A two-helix minibinder against the delta subunit of ATP synthase

The starting design is a 63-residue minibinder whose two helices lie against the ATP synthase F1 delta subunit of Alicyclobacillus. The structures and outcomes described here all come from computational prediction, and nothing was measured.

Target sequence: MLSGAVTNRYTQGLFKFAEQQQAVDKVDESLKLLADVLGAHPKLQDILNHPLIDADSKANAITNVFGEALDPLVARFVKVLLNRGRGGYIAAIYERFHALAQAAKGELTVEVQSAMPLAEEQLQEIEKHLSASLNKKVRASLHVDPDLIAGCRIRVGDRVIDATIRGALAQFSQKLVSGATKEGTL

Starting design: QSELEAAIEEAKEAEKEVKEEIKNSGMSGEEKKKALKLYTKLFRAFLKEFRKKLEKEEAEENQ

Predicted starting complex, target first:
């Protein structure tokens, strides 16, 4: 039987890496493809877990069939799973990864880094503007950083988006006029 | 080795079973054709790797 703790460890590690590479959607698509094809048939799972064939050979077979349809991070991740004899975990990892990816789409946390305190109304305006632009619920939190010499930054996860609040709002306002966001989808 | 030969036969049997499940599914005819083509490619790729390993081990035994 599959271990929930093992599933969670692999999924959390992959999700963190995918966020850092700005590839969550591409990794989700690649995992769905593998789960649908490899996870639907128990006899195929027996082959993936077969002890006599090394992980490189199994991974080569998979990448030769799927080619560019797999994100490179997923291709490497599959090799890691197979090296640990955990090829049977692919479908469970996808289900958990997809839940994390959907939760991230439903709410985006941003950190506003500023040398001086901002009024709550200013933070709420930032939240509203970003939420409308991204079609997502945005929560903004203020981080007052006295080491900032001037200006503000908006941080999303590990990434810094724009060096100023004014710049970020202008960028998103222009995208609203165009009717599309350009971030990560182009 | 007889274990690798058994694994090759197991993979052939798995291919047959998976294809039969697809043929008996409620998918449309076009969806069935795409799925059968994909799984044929996948099992051929696995069998190629298994046979390559068997050939390598047989060569080592003959030395």
């Amino acid at each position: 039987m599959l271990s929930g703790a093992v599933t969670n460890r692999y999924t959390q590690g992959l999700f963190k890496f995918a966020e850092q590479q700005q590839a969550v959607d591409k990794v989700d698509e690649s995992l769905k493809l593998l789960a649908d094809v490899l996870g639907a048939h128990p006899k195929l799972q027996d082959i993936l877990n077969h002890p006599l064939i090394d992980a490189d050979s199994k991974a080569n077979a998979i990448t030769n069939v799927f080619g560019e349809a797999l994100d490179p991070l997923v291709a490497r991740f599959v090799k890691v799973l197979l090296n640990r004899g955990r090829g049977g975990y692919i479908a469970a990892i996808y289900e958990r990864f997809h839940a994390l990816a959907q939760a991230a789409k439903g709410e985006l946390t941003v950190e506003v880094q500023s040398a001086m305190p901002l009024a709550e109304e200013q933070l709420q305006e930032i939240e509203k503007h970003l939420s409308a632009s991204l079609n997502k619920k945005v929560r903004a939190s203020l981080h007052v950083d006295p080491d900032l010499i001037a200006g503000c930054r908006i941080r999303v996860g590990d990434r810094v988006i724009d060096a100023t609040i004014r710049g970020a709002l202008a960028q998103f306002s222009q995208k609203l006029v165009s009717g599309a966001t350009k971030e990560g989808t182009l | 080795q007889s274990e690798l030969e058994a694994a090759i036969e197991e993979a052939k049997e798995a291919e047959k079973e998976v294809k039969e499940e697809i043929k008996n599914s409620g998918m449309s005819g076009e969806e069935k054709k795409k799925a059968l083509k994909l799984y044929t490619k996948l099992f051929r790729a696995f069998l190629k790797e298994f046979r390559k390993k068997l050939e390598k081990e047989e060569a080592e035994e003959n030395q």

The binder's first helix runs past target His41, Lys43 and His50, while its second lays hydrophobic side chains on target Val37, Leu44, Ile47, Ile53, Ala61 and Val65. Each trial mutates the best design so far, called the parent sequence. Residues belong to the binder unless assigned to the target.

The first trial is E10L/A11V/E17P. Glu10 lies near the like-charged target Asp46, Ala11 grazes target Ile47, and Glu17 rests on target Lys43. Predicted binding is greatly reduced, and no reliable pose emerges. Proline lacks the amide hydrogen needed within a helix, making it a plausible cause, though its effect is not isolated.

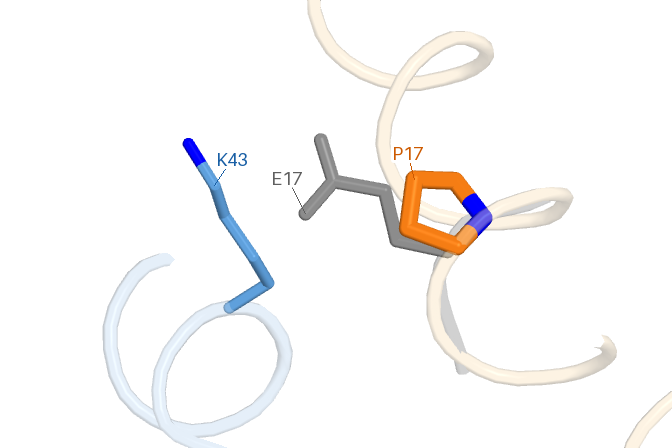
E17P on the parent pose beside target Lys43, with the old side chain gray, the new one orange and target residues blue. Only one of the repeated predictions is pictured each time, with dashes for its possible hydrogen bonds; the description keeps to bonds found in a majority of the models.

The next trial, L4I/L42T/A45N/F50W, alters Leu4 on target Leu52, Leu42 on target Leu44 and Val65, Ala45 on target Ala61, and Phe50 on target Ile47 and Ile53. The modelled interface deteriorates severely, leaving the binder's position uncertain. Threonine and asparagine bring polar groups to nonpolar contacts, and tryptophan may be too bulky.

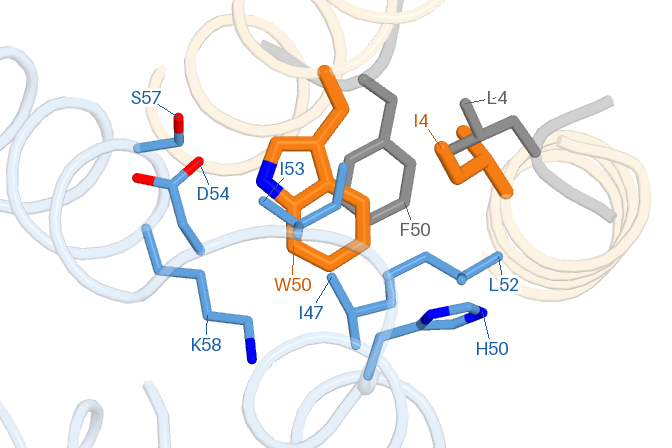
F50W and L4I on the parent pose, with target Ile47, Leu52 and Ile53.

A11L/L42V/F46D/F50L revisits Ala11, Leu42 and Phe50 and adds Phe46, which contacts target Leu44, Ile47, Leu48, Lys58 and Ala61. The predicted effect is strongly negative, with no dependable placement. Burying a carboxylate in this largely hydrophobic pocket is probably costly, and two neighbouring side chains shrink at the same time.

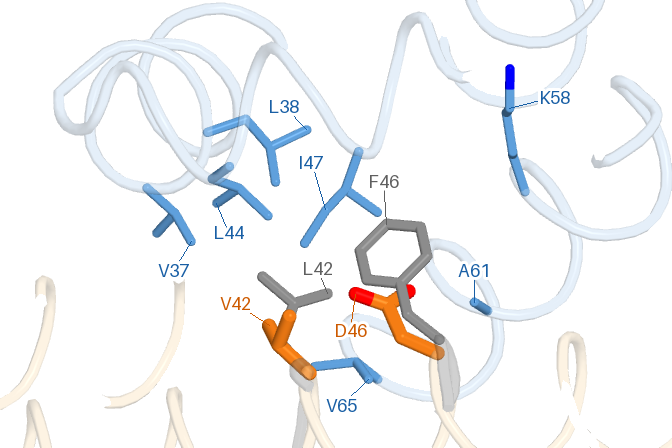
F46D and L42V on the parent pose, near target Leu44, Ile47 and Val65.

In E3D/A11I/K41R/K53R, the outgoing Glu3 and Ala11 only brush target Leu52 and Ile47, respectively. Lys41 lies on target Val65, and Lys53 contacts target Leu52 and Ile53, hydrogen bonding to the Leu52 backbone. Predicted binding is greatly improved, and this becomes the parent sequence. Ile11 packs against target Ile47 and Ile53, Arg53 forms salt bridges with target Asp54 and Asp56, and Asp3 and Arg41 keep their predecessors' contacts. Glu10 moves away from target Asp46 and hydrogen bonds to target His50, although Leu4 and Ala7 lose their packing. Fuller hydrophobic contact and better charge pairing may both contribute.

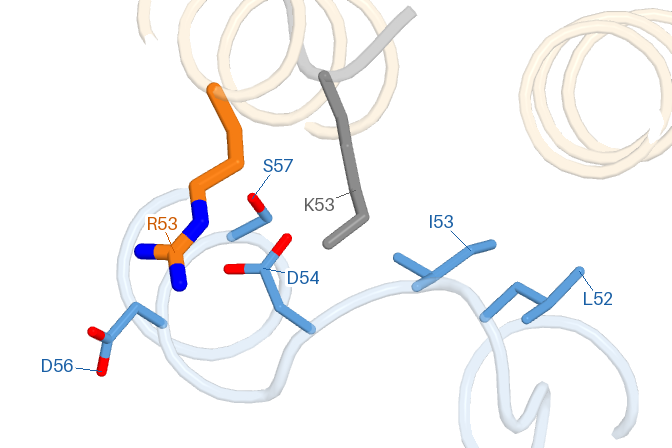
K53R beside target Asp54 and Asp56.

E10D/I22T/R53Y then replaces Glu10 at target His50, Ile22 at the fringe of target His41, and the salt-bridging Arg53. The modelled interface improves, and all three mutations are carried forward. Asp10 both hydrogen bonds to and packs against target His50, while Thr22 stays marginal. Tyr53 rests on target Asp54 without the salt bridges, which evidently are dispensable here. Leu42 gains target Ile62 as Ile11 loses target Ile47. The shorter acid may fit the histidine better, but the gain belongs to the set.

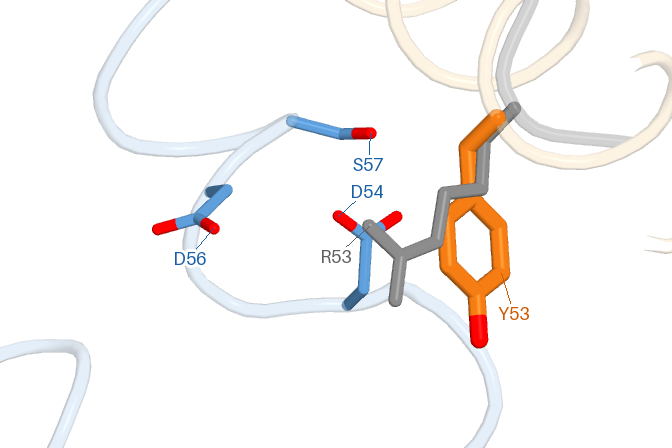
R53Y near target Asp54 and Asp56.

A7R/D10G/F43Y/E49Q changes Ala7, which skims the target's His50 loop, Asp10 on that histidine, and Phe43 on target Leu44. It also replaces Glu49, which now contacts target Ser57, Asn60, Ala61 and Asn64. The combination is expected to hurt badly, and the parent is kept. The binder shifts: Gly10 has no stable contact, Tyr43 only grazes target Ile47, and Gln49 moves to target Leu52. Losing polar attachments on both helices may be what lets it slide.

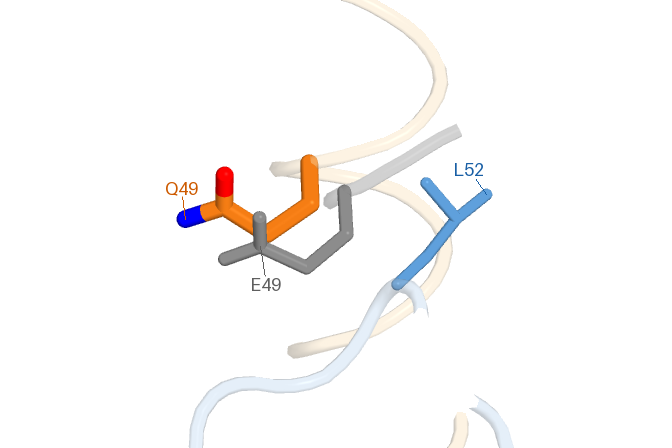
E49Q near target Leu52, with the parent laid onto the variant's pose.

E13R/K34A/F46I/Y53K combines Glu13 and Lys34, neither in steady contact, with Phe46 in its pocket and Tyr53 on target Asp54. Predicted binding is essentially unchanged, so the parent stays. Ile46 retains only target Ile47 and Ala61, while Lys53 forms a salt bridge with target Asp54 and Ile11 regains target Ile47. A smaller hydrophobic residue can apparently serve at position 46, perhaps with compensation from these other contacts.

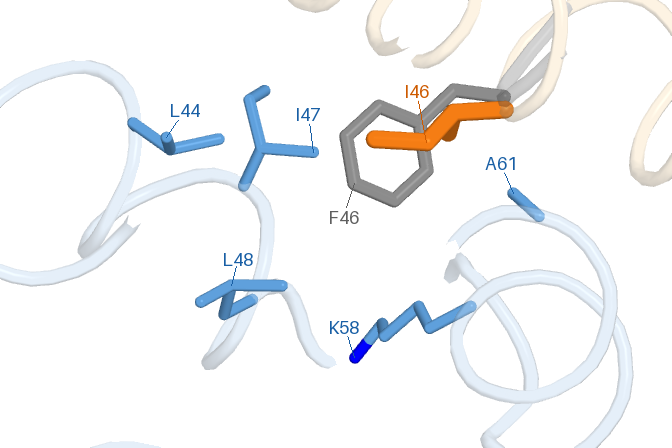
F46I among target Leu44, Ile47, Leu48, Lys58 and Ala61.

L38A/L42T/F50W/Y53F acts along the second helix, where Leu38 meets target Val37, Leu42 meets target Leu44, Ile62 and Val65, Phe50 meets target Leu52 and Ile53, and Tyr53 meets target Asp54. The modelled interface deteriorates sharply, and no credible pose is found. Trimming both leucines probably removes needed hydrophobic surface, and the L42T/F50W pair is shared with an earlier large loss.

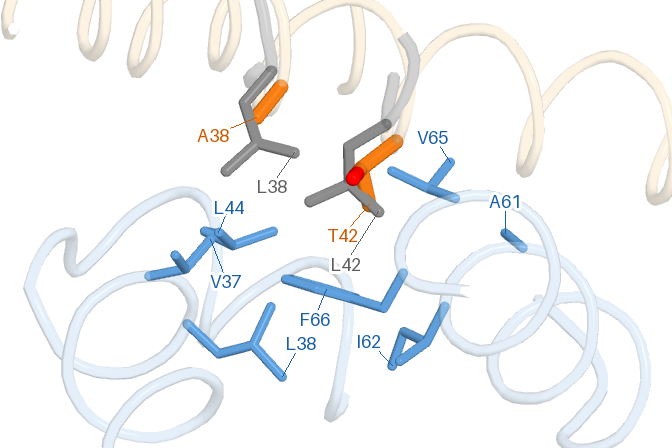
L42T and L38A on the parent pose, near target Val37, Leu44 and Val65.

V18I/F46L/F50M exchanges Val18, on target His41, and the phenylalanines covering target Ile47 and Ile53 for other nonpolar residues. The predicted effect is large and negative, with the pose unresolved. Since isoleucine was tolerated at position 46, suspicion falls on Met50 or on losing both rings together, although Leu46 and Ile18 cannot be excluded.

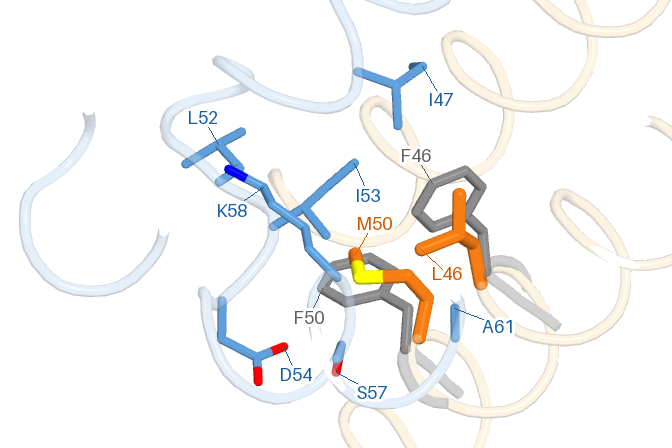
F46L and F50M on the parent pose, near target Ile47, Ile53 and Ala61.

In Y39V/F43K/Y53K, Phe43 leaves target Leu44 and Tyr53 leaves target Asp54. The outgoing Tyr39 packs on target Val37, His41 and Leu44 and hydrogen bonds to His41 and the Val37 backbone. Predicted binding is much reduced, and the binder cannot be placed with confidence. Valine lacks tyrosine's reach and hydroxyl, and Lys43 would put a charge beside a target leucine.

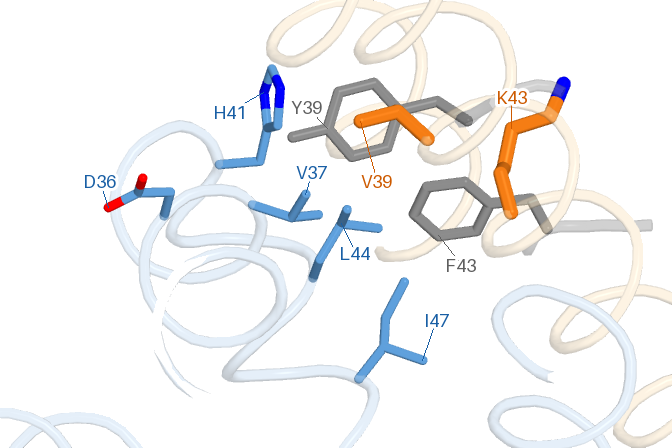
Y39V and F43K near target Val37, His41 and Leu44.

A6R/Y53K/E57D again removes Tyr53 from target Asp54, alongside Ala6 and Glu57, which have no consistent target partner. The predicted effect is neutral, and the parent is retained. Lys53 packs on target Asp54 while the other two remain uninvolved. Lysine thus seems acceptable here, which points to positions 39 and 43 in the preceding trial.

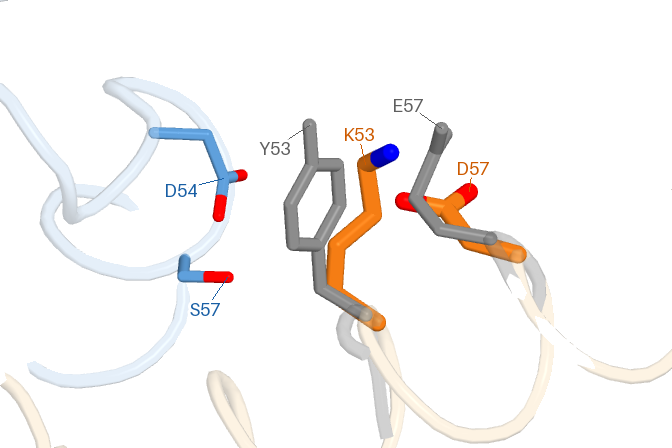
Y53K and E57D near target Asp54 and Ser57.

E17K/L38Q/F43L replaces residues lying on target Lys43, Val37 and Leu44, respectively. These mutations are expected to hurt considerably, and they yield no trustworthy pose. Lys17 may be repelled by the target lysine, while the other two changes probably weaken hydrophobic packing.

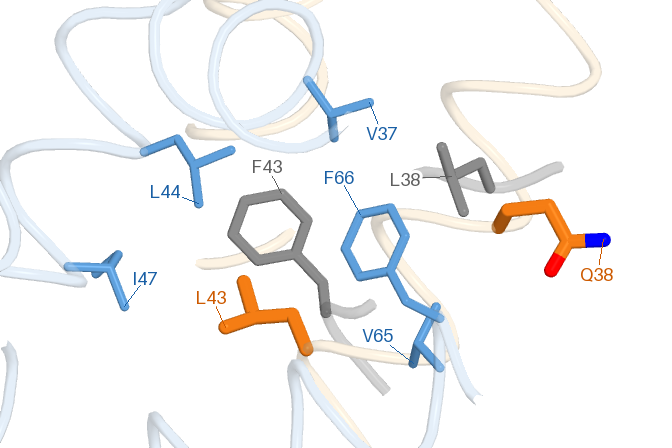
F43L and L38Q on the parent pose, near target Val37 and Leu44.

A7N/Y39F/F50I/Y53N alters Ala7 beside the target's His50 loop, Tyr39 at target His41, Phe50 on target Leu52 and Ile53, and Tyr53 on target Asp54. The modelled interface deteriorates drastically, with no settled arrangement. Phe39 keeps the ring but lacks the hydrogen-bonding hydroxyl; that loss and the smaller Ile50 are both reasonable explanations.

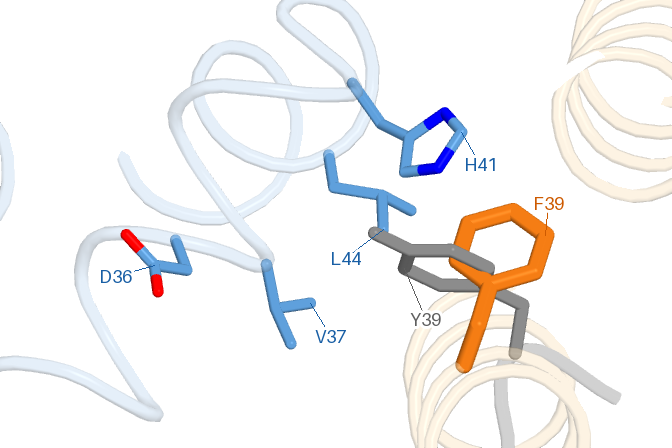
Y39F near target Val37, His41 and Leu44.

Y39L/R41K/F50Y changes the same Tyr39 and Phe50, together with Arg41, which in this parent packs on target Val65 and hydrogen bonds to its backbone. Predicted binding is heavily reduced, and the pose is indeterminate. The starting design had a defined pose with lysine at 41, so losing one hydroxyl at 39 and adding another at the nonpolar site of 50 seem likelier causes.

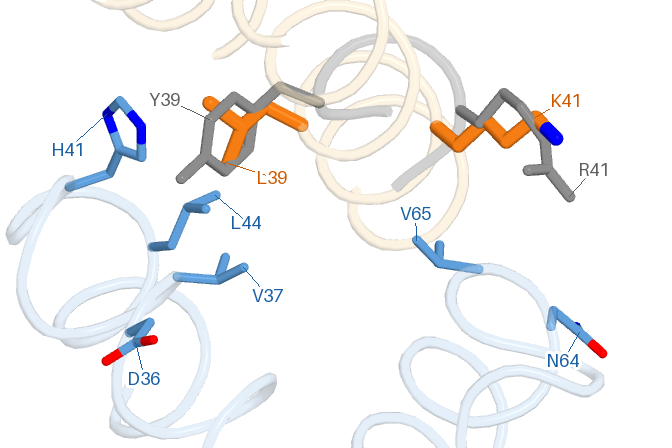
Y39L and R41K near target Val37, His41 and Val65.

E21N/R41H/F43Y/Y53F replaces Glu21, a hydrogen-bond partner of target His41, along with Arg41, Phe43 and Tyr53, on target Val65, Leu44 and Asp54. The predicted effect is markedly negative, and no convincing complex forms. The shorter Asn21 and His41 of the binder may not reach their partners, and F43Y also featured in the variant that slid.

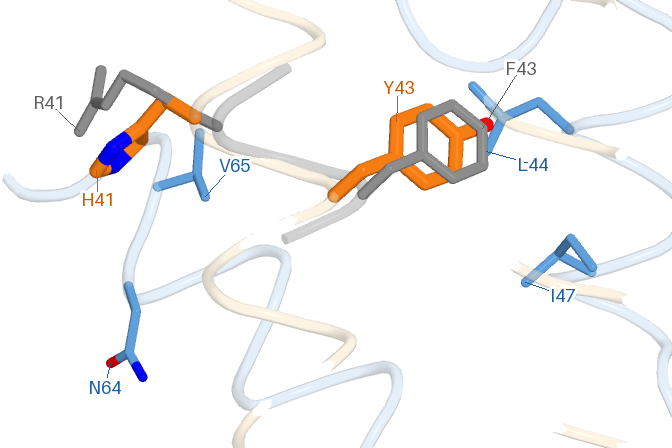
F43Y and R41H on the parent pose, near target Leu44 and Val65.

A7G/K16R/Y53K involves the lightly touching Ala7, Lys16 with no steady contact, and Tyr53 on target Asp54. Predicted binding is reduced, though less than in the other losses. Gly7 just reaches target His50, Arg16 stays free, and Lys53 forms a salt bridge with target Asp54. The contacts explain little, but as Y53K appeared in two neutral trials, glycine's poor helix propensity is a possible cause.

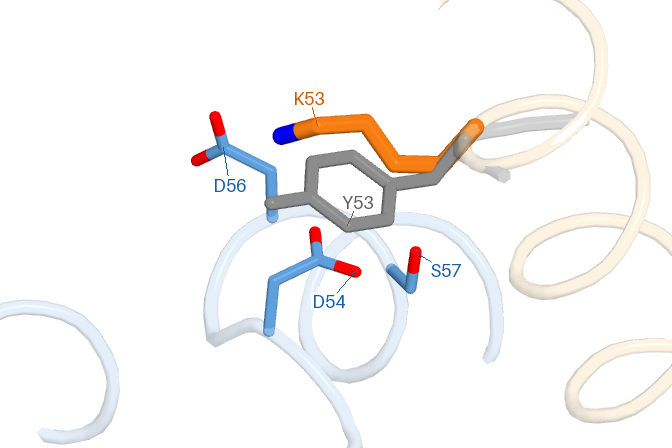
Y53K near target Asp54 and Asp56.

E21Q/E49P/F50L alters Glu21 at target His41, Glu49 with its hydrogen bonds to target Ser57 and Asn64, and Phe50 on target Leu52 and Ile53. The modelled interface deteriorates substantially. Gln21 preserves its hydrogen bond, but Pro49 and Leu50 barely reach target Ser57 and Ile53, and Tyr39 loses its bond to the target Val37 backbone. Proline probably distorts the second helix just where leucine offers less surface.

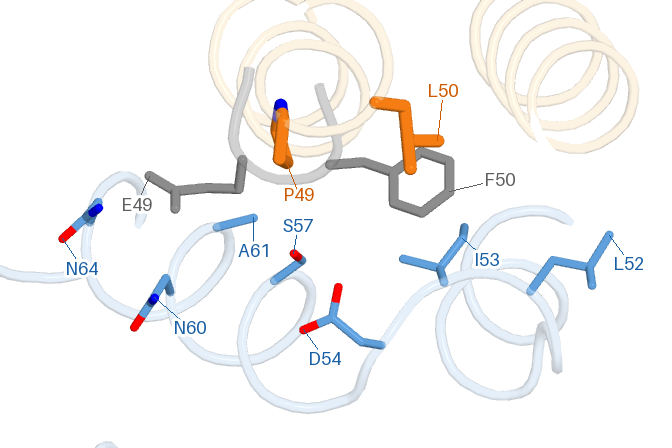
E49P and F50L near target Ile53, Ser57 and Asn64.

Y39S/F43I/Y53R replaces Tyr39 at target Val37 and His41, Phe43 on target Leu44, and Tyr53 on target Asp54. The set is expected to hurt greatly. Ser39 retains only a hydrogen bond to the target Val37 backbone, Ile43 still touches target Leu44, and Arg53 bonds to the target Leu52 backbone, while Asp10 loses target His50. Since an earlier parent carried Arg53, the smaller residues at 39 and 43 are the more probable causes.

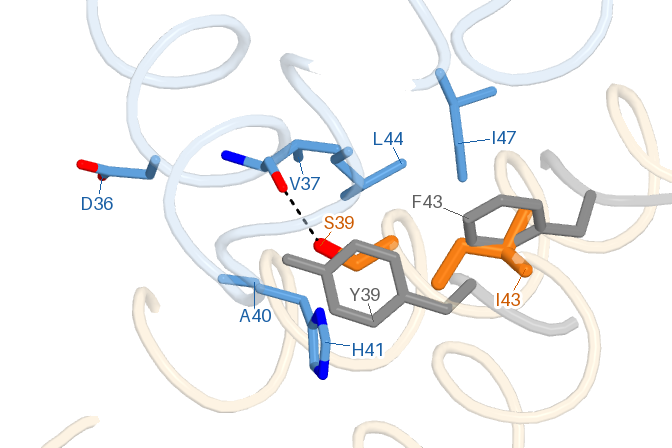
Y39S and F43I near target Val37, His41 and Leu44.

The best design overall comes from the fifth trial and carries E3D/E10D/A11I/I22T/K41R/K53Y. Its interface is confidently modelled, and predicted binding is greatly improved over the start.

Final design: QSDLEAAIEDIKEAEKEVKEETKNSGMSGEEKKKALKLYTRLFRAFLKEFRKYLEKEEAEENQ

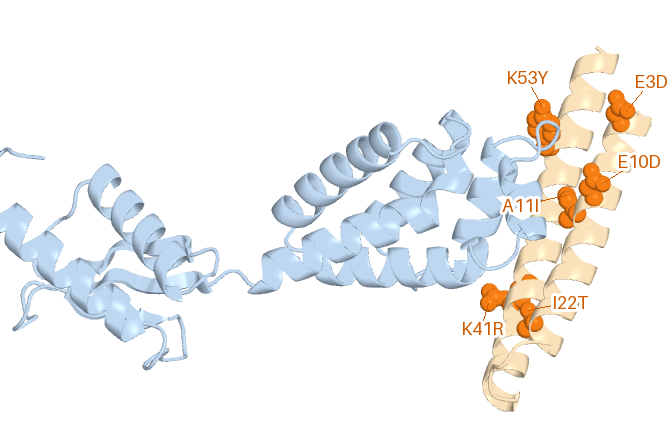
The final complex, with the target pale blue, the binder pale orange and side chains that differ from the start as orange spheres.

The predictions favor a hydrophobic second helix in which Leu38, Leu42, Phe43, Phe46 and Phe50 cover the target surface from Val37 and Leu44 to Ile53 and Val65, supported by Ile11 from the first helix. Tyr39 appears to need both ring and hydroxyl. Every variant that changed position 39, 42, 43 or 50 fared far worse, though always alongside other mutations, whereas position 46 accepted isoleucine in one combination.

Around this core, the models favor hydrogen-bonding side chains: Asp10 for target His50, Glu21 for target His41, Arg41 for the target Val65 backbone, and Glu49 beside target Ser57 and Asn64. Position 53 is more permissive, taking tyrosine, lysine or arginine beside target Asp54. The predictions argue against proline or glycine within the helices, charged or polar groups on the hydrophobic face, and shrinking several core side chains at once.